The target was a Spo0E family sporulation regulatory protein-aspartic acid phosphatase from the Bacillus cereus group.

Target sequence: MEMENLQKLIEEKKQELIKLVEKYGFTHKQVLYLSQDIDMLVNLYIIIKVNEITVHIGVVPHHYQANKTKYPLK

Starting binder sequence: MDILDEQERRAKEVLKKAEEQGDEEAAKEAKELLELVEAVKSRRENTSLFNAAQGGDDKKDTAAELAIFFPLIVV

Predicted complex (target, then binder):
């Protein structure tokens, strides 16, 4: 599932959850089940985002060009 | 879940490196992810523990679930 589609699906599920809460209240089982579904999707979102930032900044080996400052990496 | 624990650890590591490199945008994103991870872990942990301990009926400890889950889900 691509990041764009995942974000859209999460937003759609959040809107559904808001409607269920308005209709049934927070303690209804359908509210709990939907919130668990959203939780699973958010987990996936977190994994993808952490991987993205890790590749971008956090896991680059230290002997690569950035540490030597031989050219500006952008 | 182990998956969220791993992602929290990774996000903390990335945050630390972003701060060392002075990358304010990456640091901000990592902090936001850490808040999101913590929120999801709290929701899932409470839901899983509640279901396992109480048999998963409709009648649950609603005060704790509402205080923890609703703010996280809505925003």
């Amino acid at each position: 599932m691509e990041m764009e589609n995942l974000q859209k699906l999460i937003e759609e599920k959040k809107q559904e959850l808001i409607k269920l809460v308005e209709k049934y209240g927070f303690t209804h089982k359908q509210v709990l089940y939907l919130s668990q579904d959203i939780d699973m999707l958010v987990n996936l979102y977190i994994i993808i985002k952490v991987n993205e930032i890790t590749v971008h900044i956090g896991v680059v080996p230290h002997h690569y060009q950035a540490n030597k400052t031989k050219y500006p990496l952008k | 879940m182990d998956i969220l624990d791993e992602q929290e650890r990774r996000a903390k590591e990335v945050l630390k490196k972003a701060e060392e490199q002075g990358d304010e945008e990456a640091a901000k994103e990592a902090k936001e992810l850490l808040e999101l991870v913590e929120a999801v872990k709290s929701r899932r942990e409470n839901t899983s523990l509640f279901n396992a301990a109480q048999g998963g009926d409709d009648k649950k400890d609603t005060a704790a679930e509402l205080a923890i889950f609703f703010p996280l889900i809505v925003v």

All structures and effects on binding were computed, and none was measured in an experiment.

## Variant 1

The starting binder, the first reference, received phenylalanine in place of Ile3, glutamate in place of Gln7, asparagine in place of Leu33 and lysine in place of Asp58. In helix 1, Ile3 had touched target Ile47, and Gln7 target Ile46 and Ile47. Leu33 in helix 2 had packed against target Lys49 and Val50, while the loop residue Asp58 had no lasting contact.

Following these replacements, predicted binding was reduced. Glu7 kept its position's contacts, but Phe3 lost target Ile47 and Asn33 lost target Val50. Poorer cover of this nonpolar surface may have been responsible.

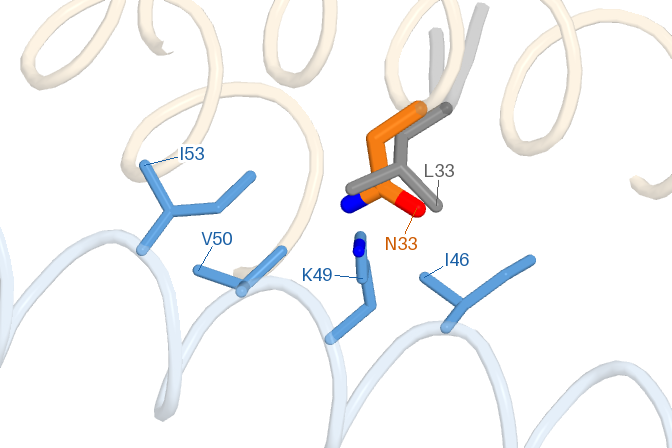
Asparagine (orange) in place of Leu33 (gray), with target Ile46, Lys49, Val50 and Ile53 (blue). Only one of the repeated predictions is pictured each time, with dashes for its possible hydrogen bonds; only those that persist from model to model count as bonds in the text.

## Variant 2

The binder was changed by serine in place of Leu4, leucine in place of Val14, isoleucine in place of Val40 and isoleucine in place of Phe70. Leu4 and Val14 in helix 1 had rested on target Asn43 and on target Ile53 and Thr54, respectively. Val40 in helix 2 had touched target Val42; Phe70 in helix 3 had no steady partner.

No net effect on binding was predicted, and the reference stayed. Leu14 additionally reached target Val50 and Ile57, and Ile40 reached target Asn43, which Ser4 only grazed. Gains and losses may have cancelled.

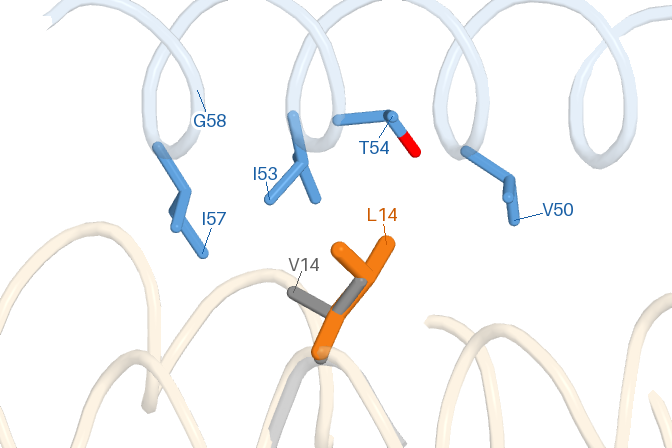
Leucine in place of Val14, with target Val50, Ile53, Thr54 and Ile57.

## Variant 3

This variant carried glutamine in place of Ala11 and of Lys17 in helix 1, tyrosine in place of Arg43 in helix 2, and arginine in place of Glu65 in helix 3. Ala11 and Lys17 had only brushed the target, and Glu65 had no stable contact. Arg43 had hydrogen-bonded to target Ser35 and formed a salt bridge with target Asp39.

The predicted advantage went to the reference by a wide margin. The variant could not be placed reliably on the target. Losing the charge pair was a plausible cause, though not an isolated one.

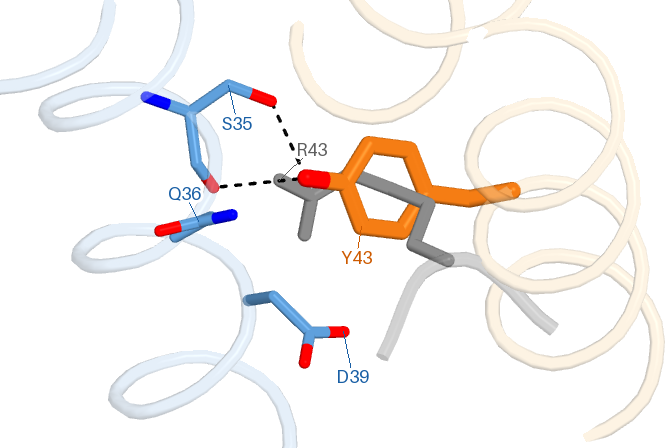
Tyrosine in place of Arg43, with target Ser35, Gln36 and Asp39.

## Variant 4

The only replacement was glutamate in place of Gln54, a helix 2 residue with no persistent target contact.

Relative to the reference, the variant was expected to bind about the same, and it was not kept. Glu54 also stayed clear of the target, so its charge presumably had little to act on.

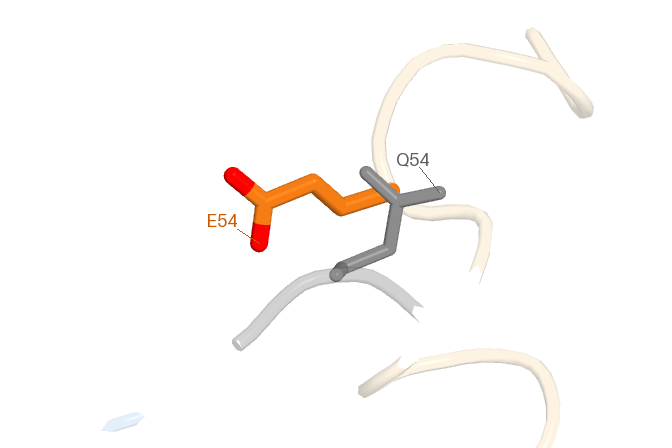
Glutamate in place of Gln54, with no target residue near enough to draw.

## Variant 5

Helix 1 received asparagine in place of Gln7 and arginine in place of Lys16, and helix 2 arginine in place of Asn51. Gln7 had lain against target Ile46 and Ile47, Asn51 had grazed target Gln36, and Lys16 had no steady partner.

In comparison to the reference, the variant showed a gain in predicted affinity and became the new reference. The binder shifted, bringing Phe70 onto target Ile18. Asn7 hydrogen-bonded to the side chain and backbone of target Asn43, while neither arginine made lasting contact. The shorter amide may have suited this site, although it was not tested alone.

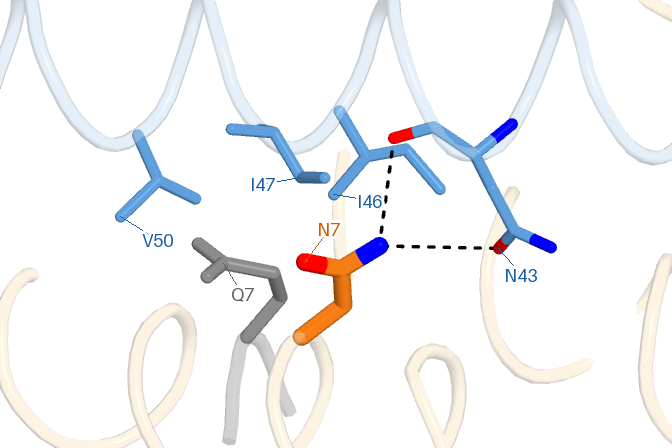
Asparagine in place of Gln7, with target Asn43, Ile46, Ile47 and Val50.

## Variant 6

The replacements were isoleucine in place of Val40, proline in place of Asp61 and isoleucine in place of Phe70. Val40 had packed against target Asp39 and Val42, and Phe70 against target Ile18. Asp61, in the loop before helix 3, had no stable contact.

Modelled binding came out better, and this variant became the reference. Ile40 kept the same partners, Pro61 settled on target Val21 and Phe26, and Ile70 spanned target Lys14, Leu17 and Ile18. Both isoleucines had appeared in variant 2 without net gain, so the benefit may have depended on the shifted pose or on the proline's nonpolar ring.

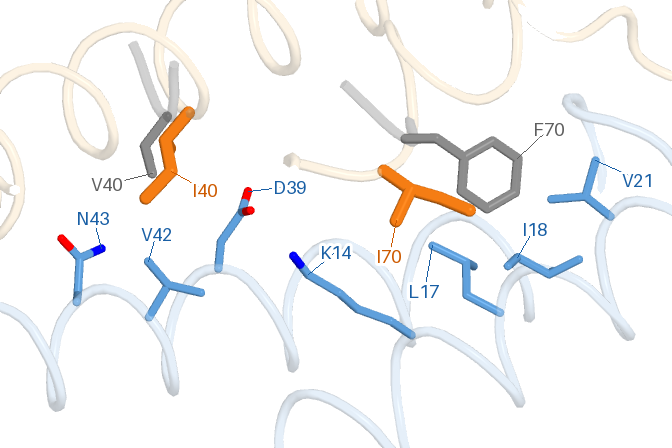
Isoleucine in place of Phe70 and of Val40, with target Lys14, Leu17, Ile18, Asp39 and Val42.

## Variant 7

Helix 1 received isoleucine in place of Lys17, which had leaned on target Ile57.

Following this replacement, predicted binding was essentially unaltered, and the reference stayed. Ile17 touched target Ile57 and Val59, but extra nonpolar contact at this end of the interface apparently added little.

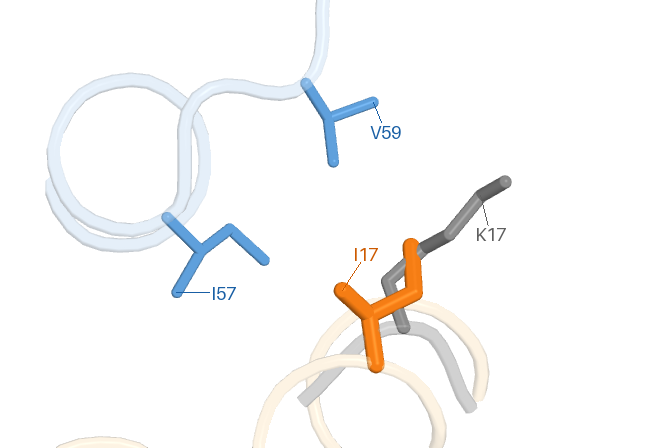
Isoleucine in place of Lys17, with target Ile57 and Val59.

## Variant 8

The binder was changed by tyrosine in place of Ala26, which had made only glancing contact with target Ile53 and His56 from helix 2.

What followed was a predicted impairment of binding. Tyr26 packed against target Ile53, His56 and Ile57, but binder Asp23 lost its hydrogen bond to target His56. The rigid ring may have disturbed that neighbouring interaction.

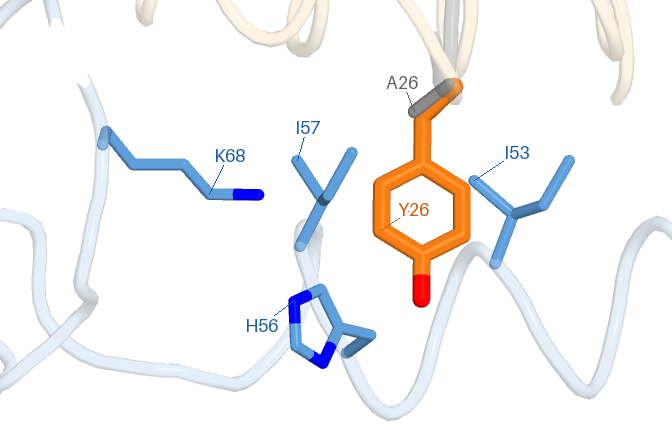
Tyrosine in place of Ala26, with target Ile53, His56 and Ile57.

## Variant 9

Helix 2 received phenylalanine in place of Glu29, glutamine in place of Leu33 and leucine in place of Val37, and the following loop leucine in place of Gly55. Glu29 had formed a salt bridge with target Lys49, and Leu33 had nestled among target Tyr45, Ile46, Lys49 and Val50. Val37 had brushed target Ile46; Gly55 had no steady partner.

The reference held a large predicted advantage, and no dependable pose emerged for the variant. Removing a charge pair while making a central nonpolar residue polar probably undermined the interface.

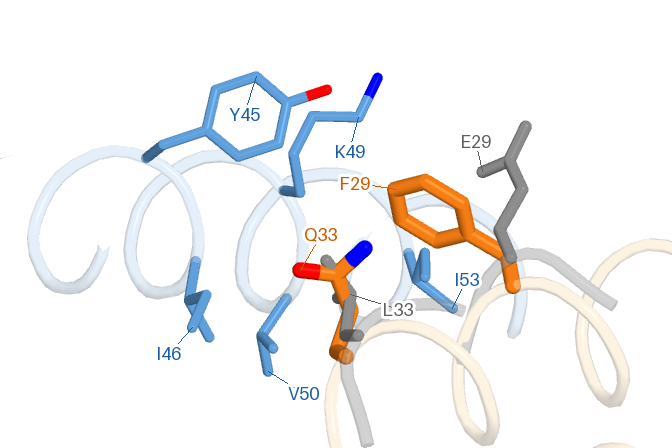
Glutamine in place of Leu33 and phenylalanine in place of Glu29, with target Tyr45, Ile46, Lys49 and Val50.

## Variant 10

This variant had methionine in place of Ala26, glutamate in place of Gly56 and leucine in place of Pro71. Ala26 had grazed target Ile53 and His56, and the loop residue Gly56 target Thr27. The backbone of Pro71 in helix 3 had hydrogen-bonded to target Lys14.

Relative to the reference, it was expected to bind about equally and was not retained. Met26 reached the same residues as the earlier tyrosine without costing binder Asp23 its hydrogen bond, perhaps through greater flexibility. Glu56 and Leu71 made no lasting contact.

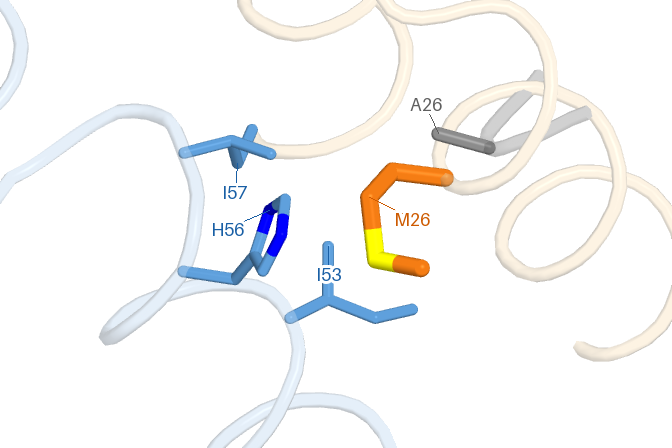
Methionine in place of Ala26, with target Ile53, His56 and Ile57.

## Variant 11

The binder received leucine in place of Thr47 and glutamate in place of Gln54 in helix 2, alanine in place of the loop residue Gly55, and arginine in place of Val74 in helix 3. Thr47 had lightly touched target Leu32, and Gln54 target Thr27; the others had no stable contact.

In comparison to the reference, the variant gained predicted affinity, and it took over as reference. Leu47, Glu54 and the existing Arg51 gathered around target Phe26. Glu54 hydrogen-bonded to that residue's backbone, as did Arg51, which also bonded to the backbone of target Thr27. Engaging this loop likely helped, though no single replacement could be credited.

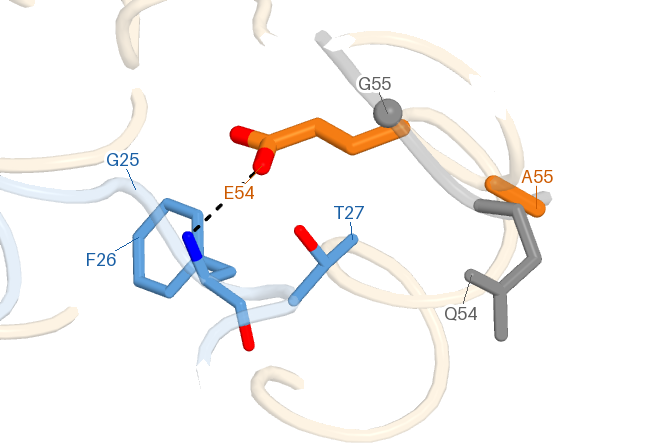
Glutamate in place of Gln54 and alanine in place of Gly55, with target Gly25, Phe26 and Thr27.

## Variant 12

Helix 2 received methionine in place of Arg44, methionine in place of Leu47 and asparagine in place of Phe50. Arg44 had formed a salt bridge with target Asp39, and the other two had packed against target Phe26.

Modelled binding came out far worse than for the reference. Met44 could not pair with the acid, Met47 moved to target Leu32 and Gln36, and Asn50 scarcely reached target Phe26. Binder Arg51 also lost its hold on the loop, so two anchoring sites seemed to weaken together.

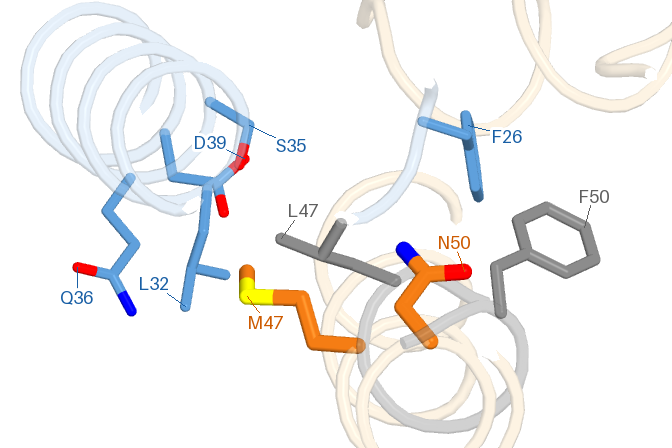
Methionine in place of Leu47 and asparagine in place of Phe50, with target Phe26, Leu32 and Gln36.

## Variant 13

Helix 1 received aspartate in place of Glu13, which had no steady target partner.

Following this replacement, predicted binding was enhanced, and the variant became the reference. Asp13 had no steady partner either, and helix 3 lost some contact with target Lys14 and Leu17. The contacts did not explain the gain.

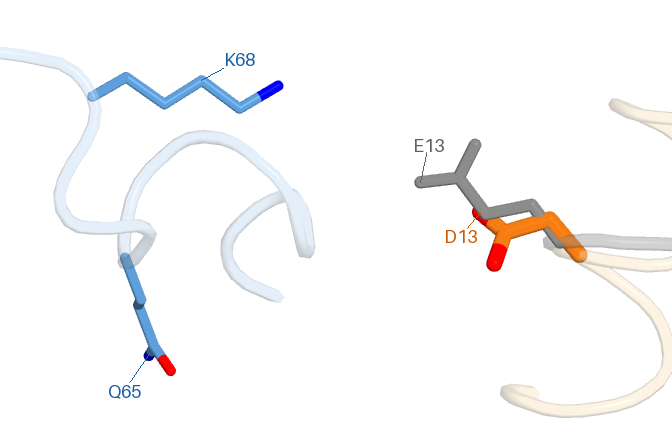
Aspartate in place of Glu13, with target Gln65 and Lys68.

## Variant 14

The binder was changed by lysine in place of Arg10, glutamate in place of Ile40, phenylalanine in place of Arg43 and glutamine in place of Glu54. Arg10 in helix 1 had touched target Val50 and hydrogen-bonded to target Asn51. In helix 2, Ile40 had packed against target Asp39 and Val42, Arg43 had paired with target Asp39, and Glu54 had bonded to the backbone of target Phe26.

The predicted result was impaired binding. Gln54 preserved its position's contacts, but Lys10 lost the hydrogen bond. Phe43 traded the salt bridge for packing on target Leu17 and Ser35, and Glu40 put a negative charge beside target Asp39, probably adding repulsion.

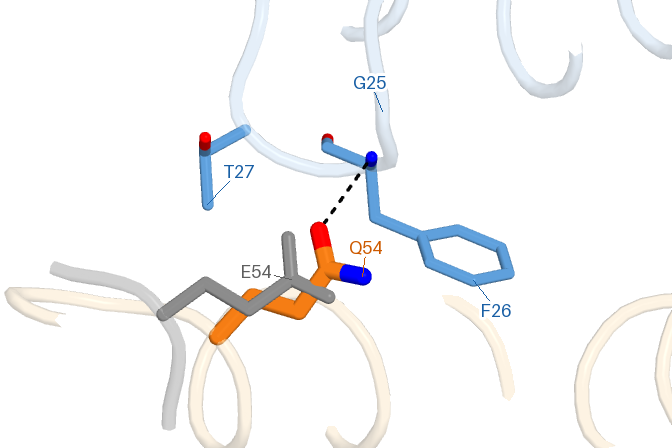
Glutamine in place of Glu54, with target Gly25, Phe26 and Thr27.

## Variant 15

The replacements were tyrosine in place of Asn7, threonine in place of Arg43, tyrosine in place of Asp57 and tryptophan in place of Glu65. Asn7 had hydrogen-bonded to target Asn43, and Arg43 had paired with target Asp39. The loop residue Asp57 had grazed target Thr27, and Glu65 had rested on target Phe26.

The predicted advantage lay heavily with the reference. The binder shifted, Tyr7 lay on target Ile47 and Val50, and the other new residues had no lasting contact. Binder Arg10 also lost its bond to target Asn51. The new packing apparently could not offset the lost polar anchors.

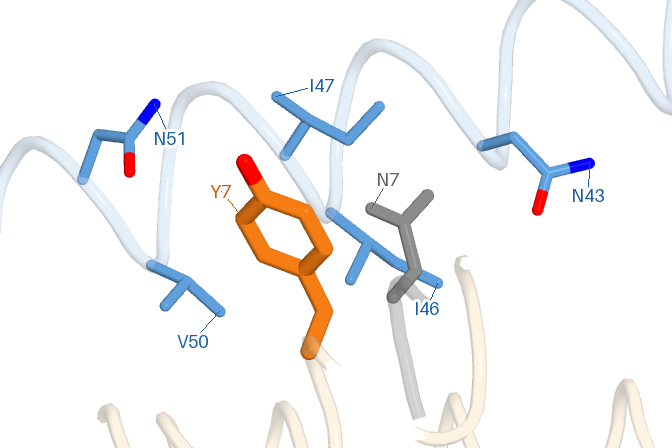
Tyrosine in place of Asn7, with target Asn43, Ile47, Val50 and Asn51.

## Variant 16

This variant carried alanine in place of Phe50 in helix 2, with proline in place of Leu72 and leucine in place of Ile73 in helix 3. Phe50 had packed against target Phe26, and Ile73 against target Lys14, Leu17 and Ile18. Leu72 had no stable contact.

Relative to the reference, it was expected to bind worse. Ala50 still touched target Phe26, but Leu73 moved to target Gln7, Ile10 and Tyr45. Proline may have distorted helix 3, and alanine offered less surface than an aromatic ring.

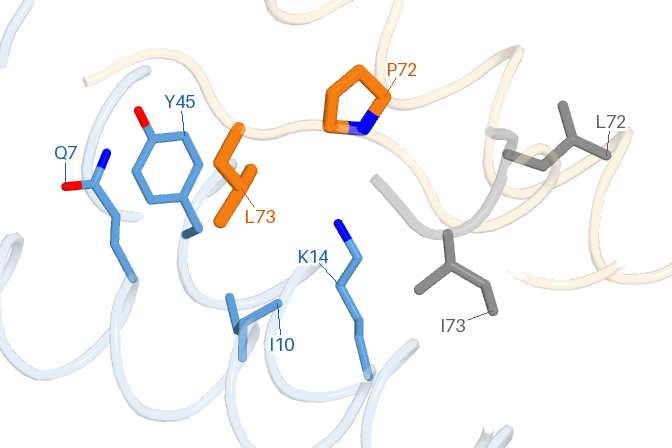
Leucine in place of Ile73 and proline in place of Leu72, with target Gln7, Ile10, Lys14 and Tyr45.

## What the predictions favored

The best design was variant 13, which also carried the replacements of variants 5, 6 and 11. It was predicted to bind far better than the starting binder, with a confidently modelled interface.

Final binder sequence: MDILDENERRAKDVLRKAEEQGDEEAAKEAKELLELVEAIKSRRENLSLFRAAEAGDDKKPTAAELAIFIPLIRV

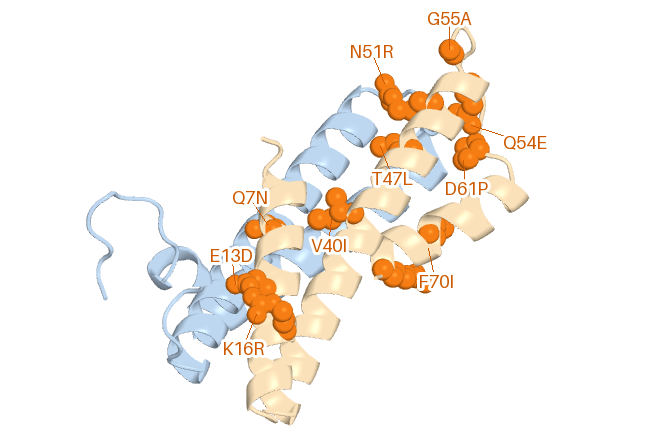
The final complex, with the target pale blue, the binder pale orange and side chains that differ from the start as orange spheres.

The predictions favored aliphatic side chains at binder positions 33, 36 and 40, covering the target helix from Val42 to Val50. Polar partners flanked them: binder Asn7 for target Asn43, Arg10 for target Asn51, Asp23 for target His56, Glu29 for target Lys49, and Arg43 and Arg44 for target Asp39.

Around target Phe26, they favored nonpolar packing from binder Leu47, Phe50 and Pro61, with Arg51 and Glu54 hydrogen-bonding to the loop's backbone. Binder Ile70 and Ile73 covered the target helix around Ile18.

Most replacements were tested in groups, so individual requirements remained inferences. Extra nonpolar contact near target Ile57 brought no predicted gain. The changes to avoid, on these predictions, were polar residues at binder position 33, tyrosine at 7 or 26, small residues at 50, proline at 72, and removing an arginine or adding an acid beside target Asp39.